Target, DNA-entry nuclease from Bacillales (possibly one domain of it): MAGCMVEDRYPRITFDSLKRMKFHPSFHPNQGKTYTTEELEYLCRFYEFDHMRSIALALGRTEATVASKVDLLRQEGMFEYYKRSWNRKFESWKG

Starting binder, an antibody Fv: VH: QVQLQESGPGLVAPSQSLSITCTVSGFDQEIHPVNWVRQPPGKGLEWLGMIEWDGEKYYNSALKSRLSISKDNSKSQVFLKMNSLHTDDTARYYCAREYGSGMDYWGQGTTVTVSS VL: DIVLTQSPASLSASVGETVTITCRASGNIEDELAWYQQKQGKSPQLLVYYADKLLDGVPSRFSGSGSGTQYSLKINSLQPDDFGSYYCQHNYDFPMTFGGGTKLEIK

The predicted pose of the binder on its target:
């Protein structure tokens, strides 16, 4: 569609050098927003088990941003707190 | 650089309400919840409650009918309110940030005396 | 609510001795335990979290251990600065609770 103006300025999906999806407004609506407690719990519960792209899409943030958040949580001693908090809180909810 | 500072009324009459403000700075408030803890003179530590960044709250079971914790994230402040005070509520009141299974930074505390 | 029972309630020891303080939980807390030191007139100071992880800056003569319902804080080669009160605390579920405390005094 070279030179066609009928196509809107719809952002294309692009990737960085690590094959991670770059920011896309349709896939990353929460990019730049602070995390809710539930989002931190989801992140910390599933980060070690699920594919990073799936987690990032579920959170509405880029894979790079999600990876950086986990690094911060581990550095600040809070990764395990949220991982355990999810099990504690939602186990009783489902009971 | 991490700081928590409590500000409270000092002296309060029985049956009145207590309000304490915790002002926090120097850390990521998004990932470190804030706890309230008190210590009566010469006694041990008693957890009162915790508030998370997004406003979720948890309270001491015995006190929850009298407690209210809230926050103003734009001012980096956390608030404790306790109603229907007794002389047994005389204590030093602390706020402290959550760190793993514990609380690594505490304010200096503010003493509240409940007396006629 | 999970109850933490500390023992002993008080303890006298000399500089250079090794002491152990215990904390028993009324239910399994899965290593979600912290230890604090409190000197008279001061705020509590975190020593150990997740039962055996030493907070940065805490002297290596302090160590935590245990699992399930049984936990201990060990202080090797007591220094004058180590005398004060010690508390355990869990955050396994809500409410969080503290142990009753152990007062460590100079003999």
């Amino acid at each position: 569609m070279a030179g066609c103006m009928v196509e809107d300025r719809y952002p294309r999906i692009t990737f960085d050098s690590l094959k991670r999806m770059k920011f896309h407004p349709s896939f990353h609506p929460n990019q730049g927003k602070t995390y809710t407690t539930e989002e931190l719990e989801y992140l910390c519960r599933f980060y070690e088990f699920d594919h990073m792209r799936s987690i990032a899409l579920a959170l509405g943030r880029t894979e790079a941003t999600v990876a950086s958040k986990v690094d911060l949580l581990r550095q600040e001693g809070m990764f395990e707190y949220y991982k355990r908090s999810w099990n504690r809180k939602f186990e009783s909810w489902k009971g | 650089q991490v700081q928590l500072q409590e500000s409270g009324p000092g002296l309060v009459a029985p049956s009145q309400s207590l309000s304490i403000t915790c002002t926090v700075s120097g850390f990521d408030q998004e990932i470190h919840p804030v706890n309230w803890v008190r210590q009566p003179p010469g006694k041990g530590l008693e957890w009162l409650g915790m508030i998370e960044w997004d406003g979720e709250k948890y309270y001491n079971s015995a006190l929850k009918s009298r407690l209210s914790i809230s926050k103003d994230n734009s001012k980096s402040q956390v608030f404790l309110k306790m109603n229907s005070l007794h002389t047994d509520d005389t204590a030093r009141y602390y706020c402290a940030r959550e760190y793993g299974s514990g609380m690594d930074y505490w304010g200096q505390g503010t003493t509240v005396t409940v007396s006629s | 609510d999970i109850v933490l029972t500390q023992s002993p309630a008080s303890l006298s020891a000399s500089v250079g001795e090794t002491v152990t303080i215990t904390c028993r939980a009324s239910g399994n807390i899965e290593d979600e335990l912290a230890w604090y030191q409190q000197k008279q007139g001061k705020s509590p100071q975190l020593l150990v979290y997740y039962a055996d992880k030493l907070l940065d800056g805490v002297p290596s003569r302090f160590s935590g251990s245990g699992s399930g319902t049984q936990y201990s804080l060990k202080i090797n080669s007591l220094q004058p600065d180590d005398f004060g009160s010690y508390y355990c605390q869990h955050n396994y579920d809500f409410p969080m609770t503290f142990g009753g405390g152990t007062k460590l005094e100079i003999k």

The site is mostly helical. Leu72, Leu73, Met78, Tyr81 and Tyr82 offer hydrophobic surface around Glu76 and Gly77. Thr34, Thr36 and Thr37 form a polar edge, while Arg84, Arg88 and Lys89 supply positive charge.

Binder residues carry H: (heavy chain) or L: (light chain), target residues have no prefix, and numbering is sequential along each chain. Nothing here has been made or tested: all structures and binding effects are predictions. Each variant is compared with the parent, the best design so far.

## Variant 1

Problem: H:Tyr99 lies against Glu76 and Gly77. L:Tyr50 contacts Glu80 and Arg84 and hydrogen-bonds to the Tyr81 backbone. What do H:Y99N and L:Y50D do?

Solution: Predicted binding is about the same, and the parent stays. H:Asn99 only grazes the target and L:Asp50 loses contact, so neither ring appears essential.

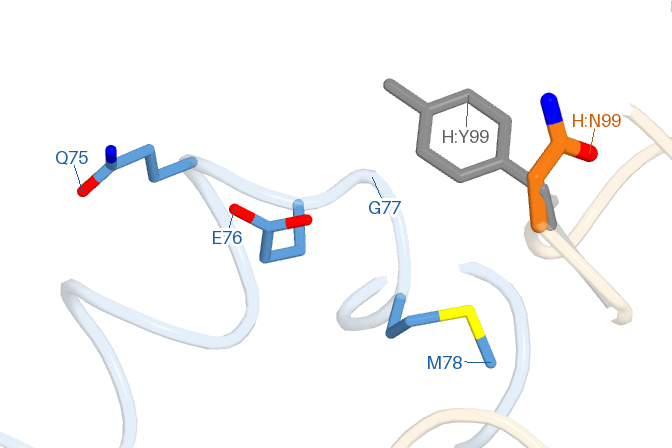
H:Y99N near Glu76, Gly77 and Met78, with the old side chain gray, the new one orange and target residues blue. Each close-up shows one of several predicted models, with close polar atoms joined by dashes; the text follows the consensus of the predictions, so the two can differ.

## Variant 2

Problem: H:Gly100 makes a backbone-to-backbone hydrogen bond with Gly77, beside the H:Tyr99 contact. What follows from H:Y99N with H:G100R?

Solution: Predicted binding is far weaker, and the pair is dropped. H:Asn99 rests on Met78, and H:Arg100 touches Gly77 without the hydrogen bond. Since variant 1 tolerates H:Asn99, the likelier cause is arginine crowding a close backbone approach.

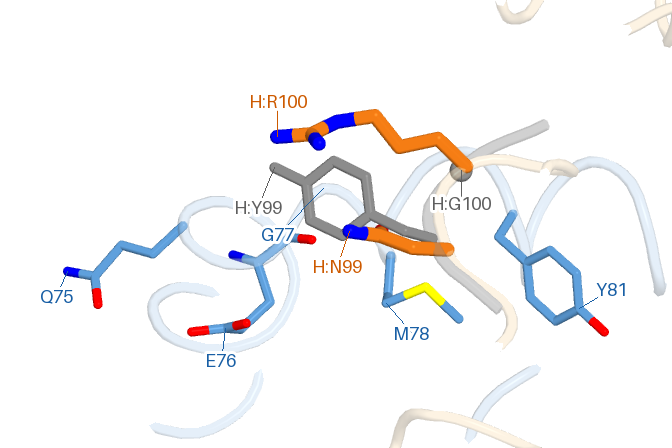
H:Y99N and H:G100R near Glu76, Gly77, Met78 and Tyr81.

## Variant 3

Problem: H:Glu52 hydrogen-bonds to Thr37 and forms a salt bridge with Lys89, but sits near the like-charged Glu41. H:Arg97 brushes Glu76. How do H:E52Y and H:R97H fare?

Solution: The parent remains, as predicted binding hardly moves. H:Tyr52 contacts Thr37, Tyr81 and Tyr82 and hydrogen-bonds to Tyr81, while H:Glu56 takes over Lys89. H:His97 makes no lasting contact, and the H:Gly100 bond disappears. Gains and losses may cancel.

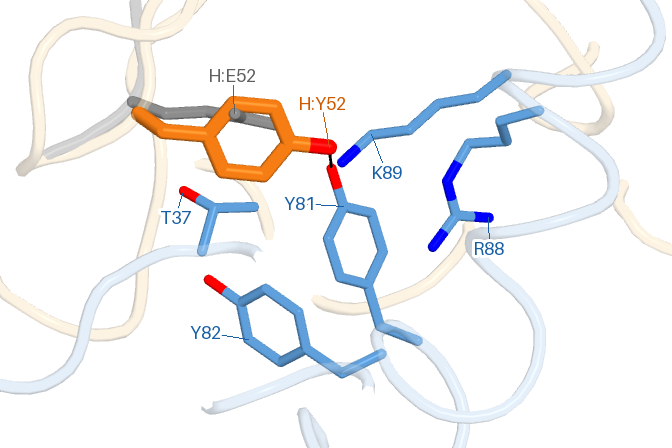
H:E52Y among Thr37, Tyr81, Tyr82 and Lys89.

## Variant 4

Problem: H:Glu98, in the third heavy-chain binding loop, rests against Met78 and Tyr81. What is the effect of H:E98Q?

Solution: Predicted binding is stronger, and this becomes the parent. H:Gln98 touches the same residues. Glutamine has nearly the shape of glutamate without its charge, so it probably costs less to shield from water against these largely nonpolar neighbors.

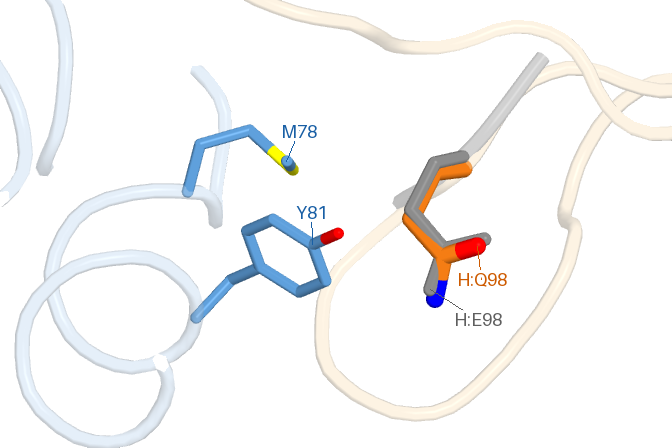
H:E98Q beside Met78 and Tyr81.

## Variant 5

Problem: H:Tyr99 covers Glu76 and Gly77. What happens with the larger ring of H:Y99W?

Solution: Predicted binding is essentially unchanged, so the mutation is left behind. H:Trp99 covers the same residues, and its extra surface apparently finds little more to touch.

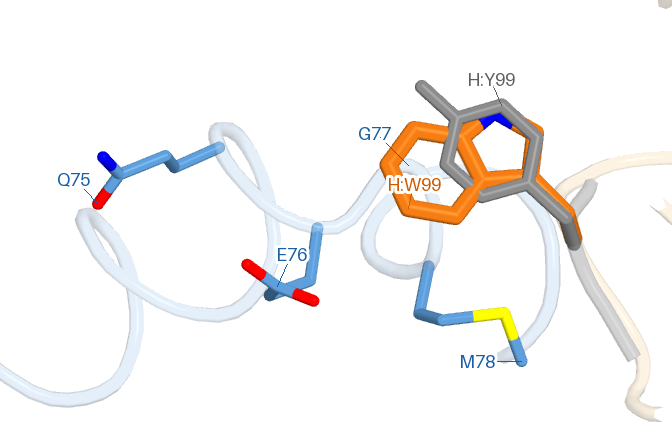
H:Y99W beside Glu76, Gly77 and Met78.

## Variant 6

Problem: H:Ile31 nestles against Leu72, Leu73 and Glu76, its backbone bonded to Tyr82. H:Tyr58 hydrogen-bonds to Lys89, and H:Tyr99 meets Glu76 and Gly77. What about H:I31L, H:Y58R and H:Y99E together?

Solution: The set is discarded because predicted binding is weaker. H:Leu31 keeps the old contacts, but H:Arg58 puts positive charge near Lys89 and H:Glu99 puts negative charge at the edge of Glu76. H:Arg97 also loses a salt bridge to Glu76. Repulsion is plausible, though no mutation is isolated.

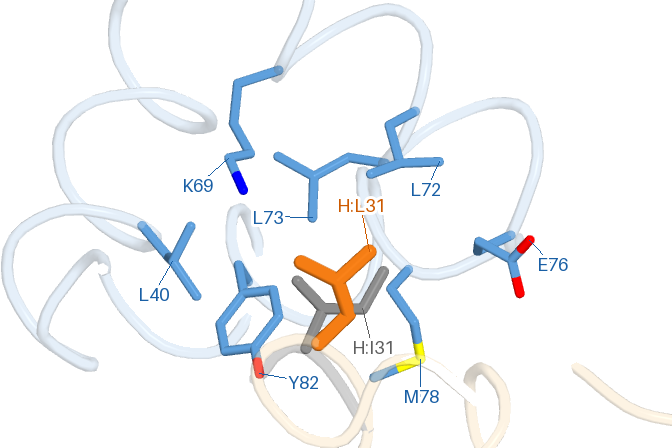
H:I31L among Leu72, Leu73, Glu76 and Tyr82.

## Variant 7

Problem: L:Tyr92 makes only glancing contact with Arg88. Does L:Y92E change anything?

Solution: Predicted binding holds level, and the parent is retained. L:Glu92 also just skims Arg88, with no salt bridge. An opposite charge nearby seems insufficient without a close pairing.

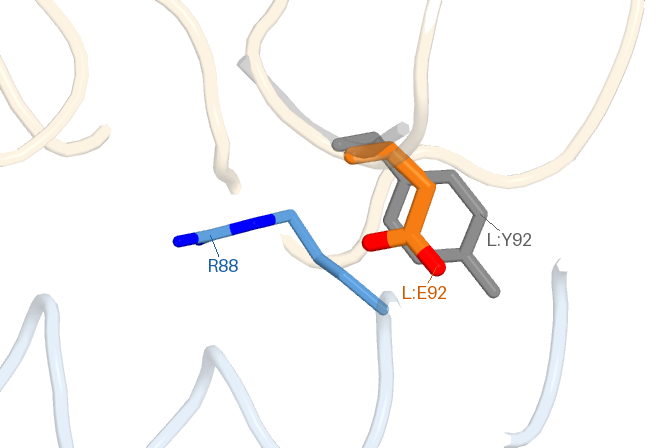
L:Y92E near Arg88.

## Variant 8

Problem: H:Tyr58 hydrogen-bonds to Lys89, while H:Ser101 has no regular target contact. What comes of H:Y58L with H:S101N?

Solution: Both enter the parent, since predicted binding is stronger. H:Leu58 scarcely reaches Lys89, and H:Asn101 stays off the target. Elsewhere, H:Glu56 pairs with Lys89, L:Asn91 settles against Arg88 and the L:Phe94 backbone bonds to Ser92, while H:Glu52 loses both its Thr37 hydrogen bond and its closeness to Glu41. The benefit may lie in this rearrangement and cannot be assigned to either mutation.

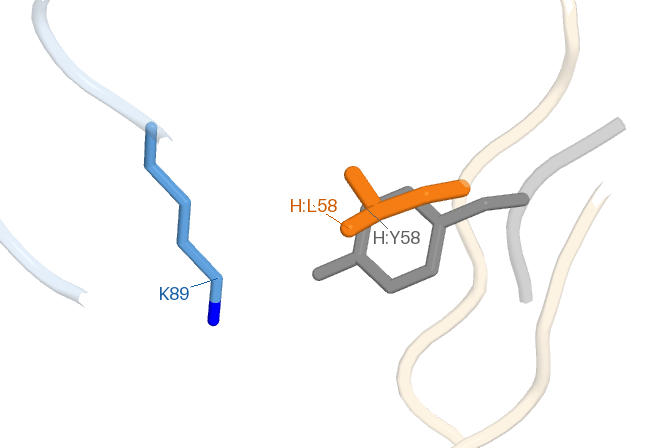
H:Y58L near Lys89.

## Variant 9

Problem: H:Leu58 lightly touches Lys89, and H:Gly100 bonds to the Gly77 backbone. How do H:L58V and H:G100L perform?

Solution: Much weaker predicted binding rules them out. H:Val58 is out of contact, and H:Leu100 leans on Gly77 without the backbone bond. Light-chain hydrogen bonds to Tyr81, Arg84 and Arg88 also vanish. As in variant 2, a bulky replacement for glycine may dislodge the loop, though neither variant tests this alone.

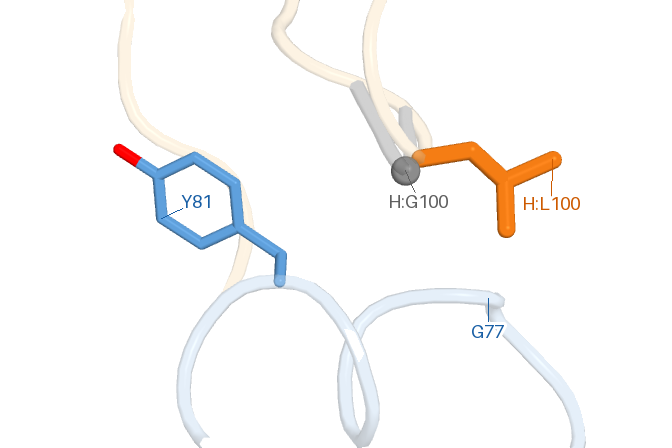
H:G100L beside Gly77 and Tyr81.

## Variant 10

Problem: L:Glu30 hydrogen-bonds to Arg84 through its backbone. What does L:E30G do?

Solution: There is no real change in predicted binding, and the parent stands. L:Gly30 loses the contact and L:Asn91 loses its bond to Arg88, while H:Glu52 gains one to Tyr81. The Arg84 bond appears dispensable.

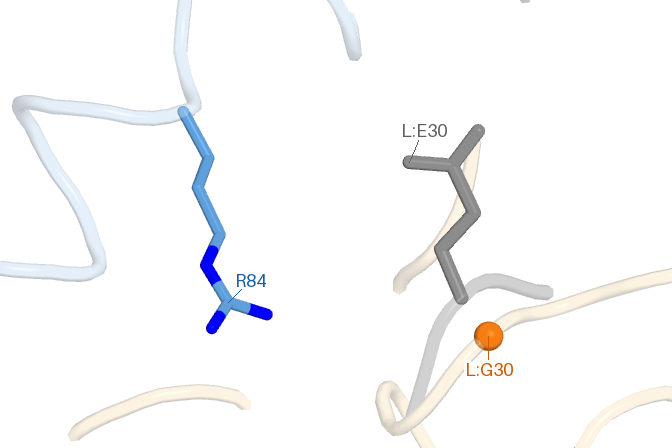
L:E30G near Arg84.

## Variant 11

Problem: H:Leu58 grazes Lys89, and H:Gln98 lies against Met78 and Tyr81. What if H:L58Y and H:Q98E restore the starting residues?

Solution: Predicted binding becomes weaker, so neither is kept. H:Tyr58 regains its Lys89 hydrogen bond, but L:Asp93 loses Glu91 and L:Phe94 loses its bond to Ser92. H:Glu98 returns charge to the nonpolar patch, a likely cost given variant 4, although the tyrosine may contribute.

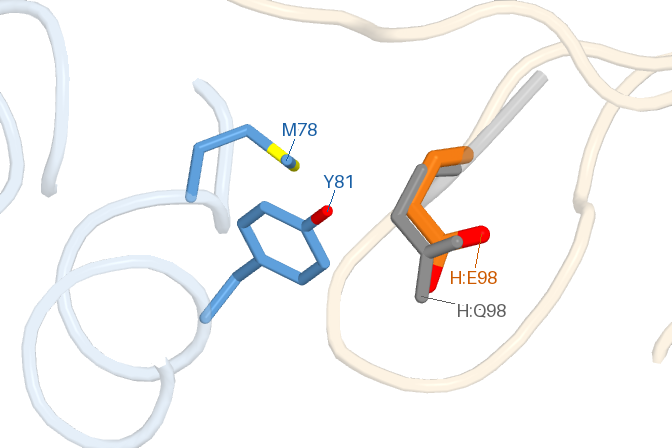
H:Q98E beside Met78 and Tyr81.

## Variant 12

Problem: H:Met103 makes no persistent contact with the target. Does H:M103L matter?

Solution: Predicted binding is similar, and methionine stays. H:Leu103 is also clear of the target, so this hydrophobic swap probably leaves the binding surface undisturbed.

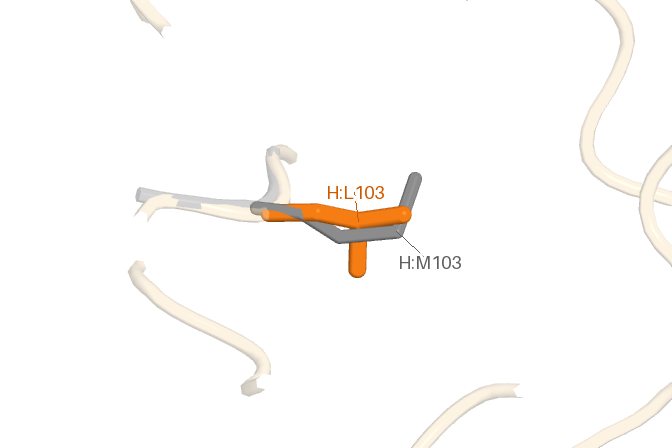
H:M103L, with no target residue close enough to draw.

## Variant 13

Problem: L:Met96, in the third light-chain binding loop, has no stable target contact. How does L:M96I fare?

Solution: The parent is kept, with predicted binding about equal. L:Ile96 does not engage the target either. H:Glu56 comes near the like-charged Glu41, at no evident cost.

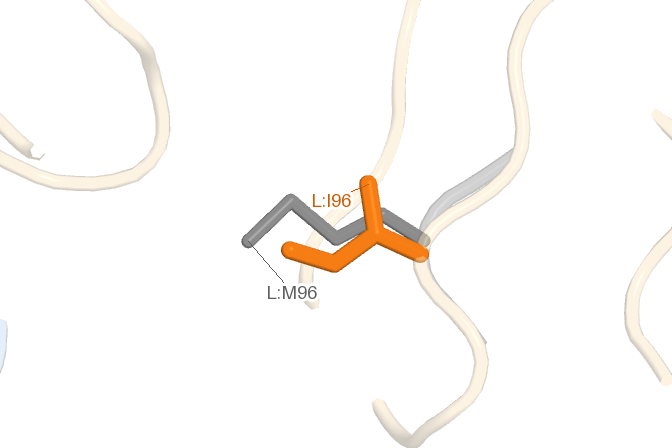
L:M96I, with no target residue close enough to draw.

## Variant 14

Problem: H:Glu52 rests on Thr37, H:Trp53 brushes Thr34, and the L:Glu30 backbone bonds to Arg84. What results from H:E52H, H:W53Y and L:E30G?

Solution: Predicted binding is stronger, and all three pass into the parent. H:His52 keeps Thr37 and hydrogen-bonds to Tyr81, while H:Tyr53 sits more firmly on Thr34 and H:Met50 meets Tyr81. L:Gly30 loses contact and L:Asp31 pairs with Arg84, but L:Glu32 and L:Asn91 give up bonds to Arg88.

Because L:E30G alone is neutral, a better fit along the threonine edge is the likelier explanation. The Tyr81 bond may not suffice, since it also appears in variants 3 and 10 without a gain.

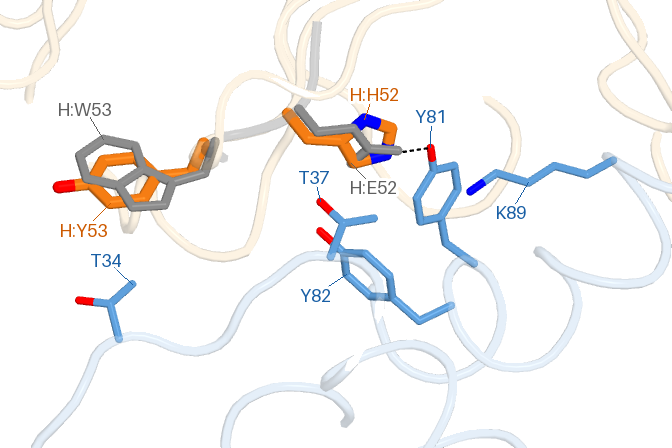
H:E52H and H:W53Y near Thr34, Thr37 and Tyr81.

## Variant 15

Problem: H:Arg97 skims Glu76, H:Tyr99 lies on Glu76 and Gly77, and L:Tyr92 now touches and hydrogen-bonds to Glu91. What do H:R97K, H:Y99F and L:Y92W do?

Solution: Predicted binding stays much the same, and none is adopted. H:Lys97 is out of contact, H:Phe99 keeps the tyrosine's partners, and L:Trp92 only grazes Arg88 and Glu91. Restored bonds from L:Glu32 and L:Asn91 to Arg88 may offset the lost Glu91 bond.

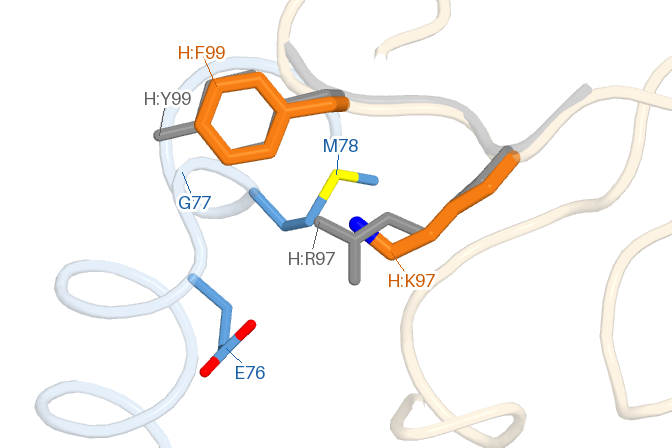
H:Y99F and H:R97K near Glu76, Gly77 and Met78.

## The resulting design

Variant 14 is the best overall, with a confidently modelled interface and far stronger predicted binding than the start. It carries H:E52H, H:W53Y, H:Y58L, H:E98Q, H:S101N and L:E30G.

Final sequence: VH: QVQLQESGPGLVAPSQSLSITCTVSGFDQEIHPVNWVRQPPGKGLEWLGMIHYDGEKLYNSALKSRLSISKDNSKSQVFLKMNSLHTDDTARYYCARQYGNGMDYWGQGTTVTVSS VL: DIVLTQSPASLSASVGETVTITCRASGNIGDELAWYQQKQGKSPQLLVYYADKLLDGVPSRFSGSGSGTQYSLKINSLQPDDFGSYYCQHNYDFPMTFGGGTKLEIK

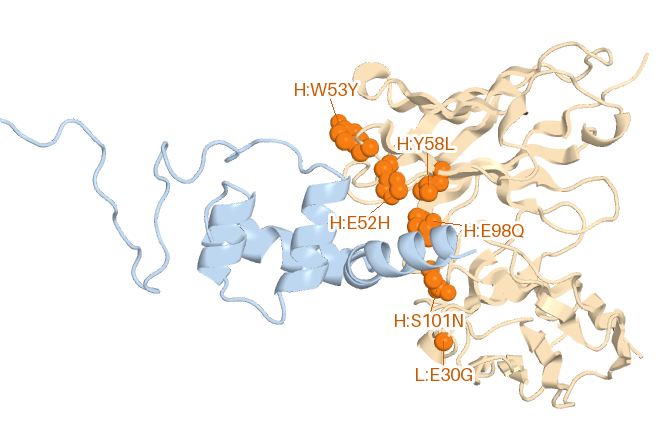
The final complex, with the target pale blue, the binder pale orange and side chains that differ from the start as orange spheres.

## What the target wants

At the center, the predictions favor uncharged H:Gln98 against Met78 and Tyr81, and H:Gly100 close to the Gly77 backbone. Aliphatic H:Ile31 covers Leu72 and Leu73, H:Pro33 and H:Met50 meet Tyr81, and H:His32 bonds to Glu76, though these contacts are not tested individually.

Along the threonine edge, the favored design has the polar rings H:His52 and H:Tyr53, with H:Asp54 bonding to Thr37. H:Leu58 and H:Asn101 are supported only as a pair. Acidic side chains fit where they reach a basic partner: H:Glu30 with Lys69, H:Glu56 with Lys89, and L:Asp31 and L:Glu32 with Arg84. L:Tyr92, L:Asp93 and L:Phe94 cover Arg88, Glu91 and Ser92.

The predictions tolerate various uncharged residues at H:99 and conservative swaps away from the target. They argue against bulk at H:100 and negative charge at H:98 and, less certainly, against placing like charges beside Lys89 or Glu76.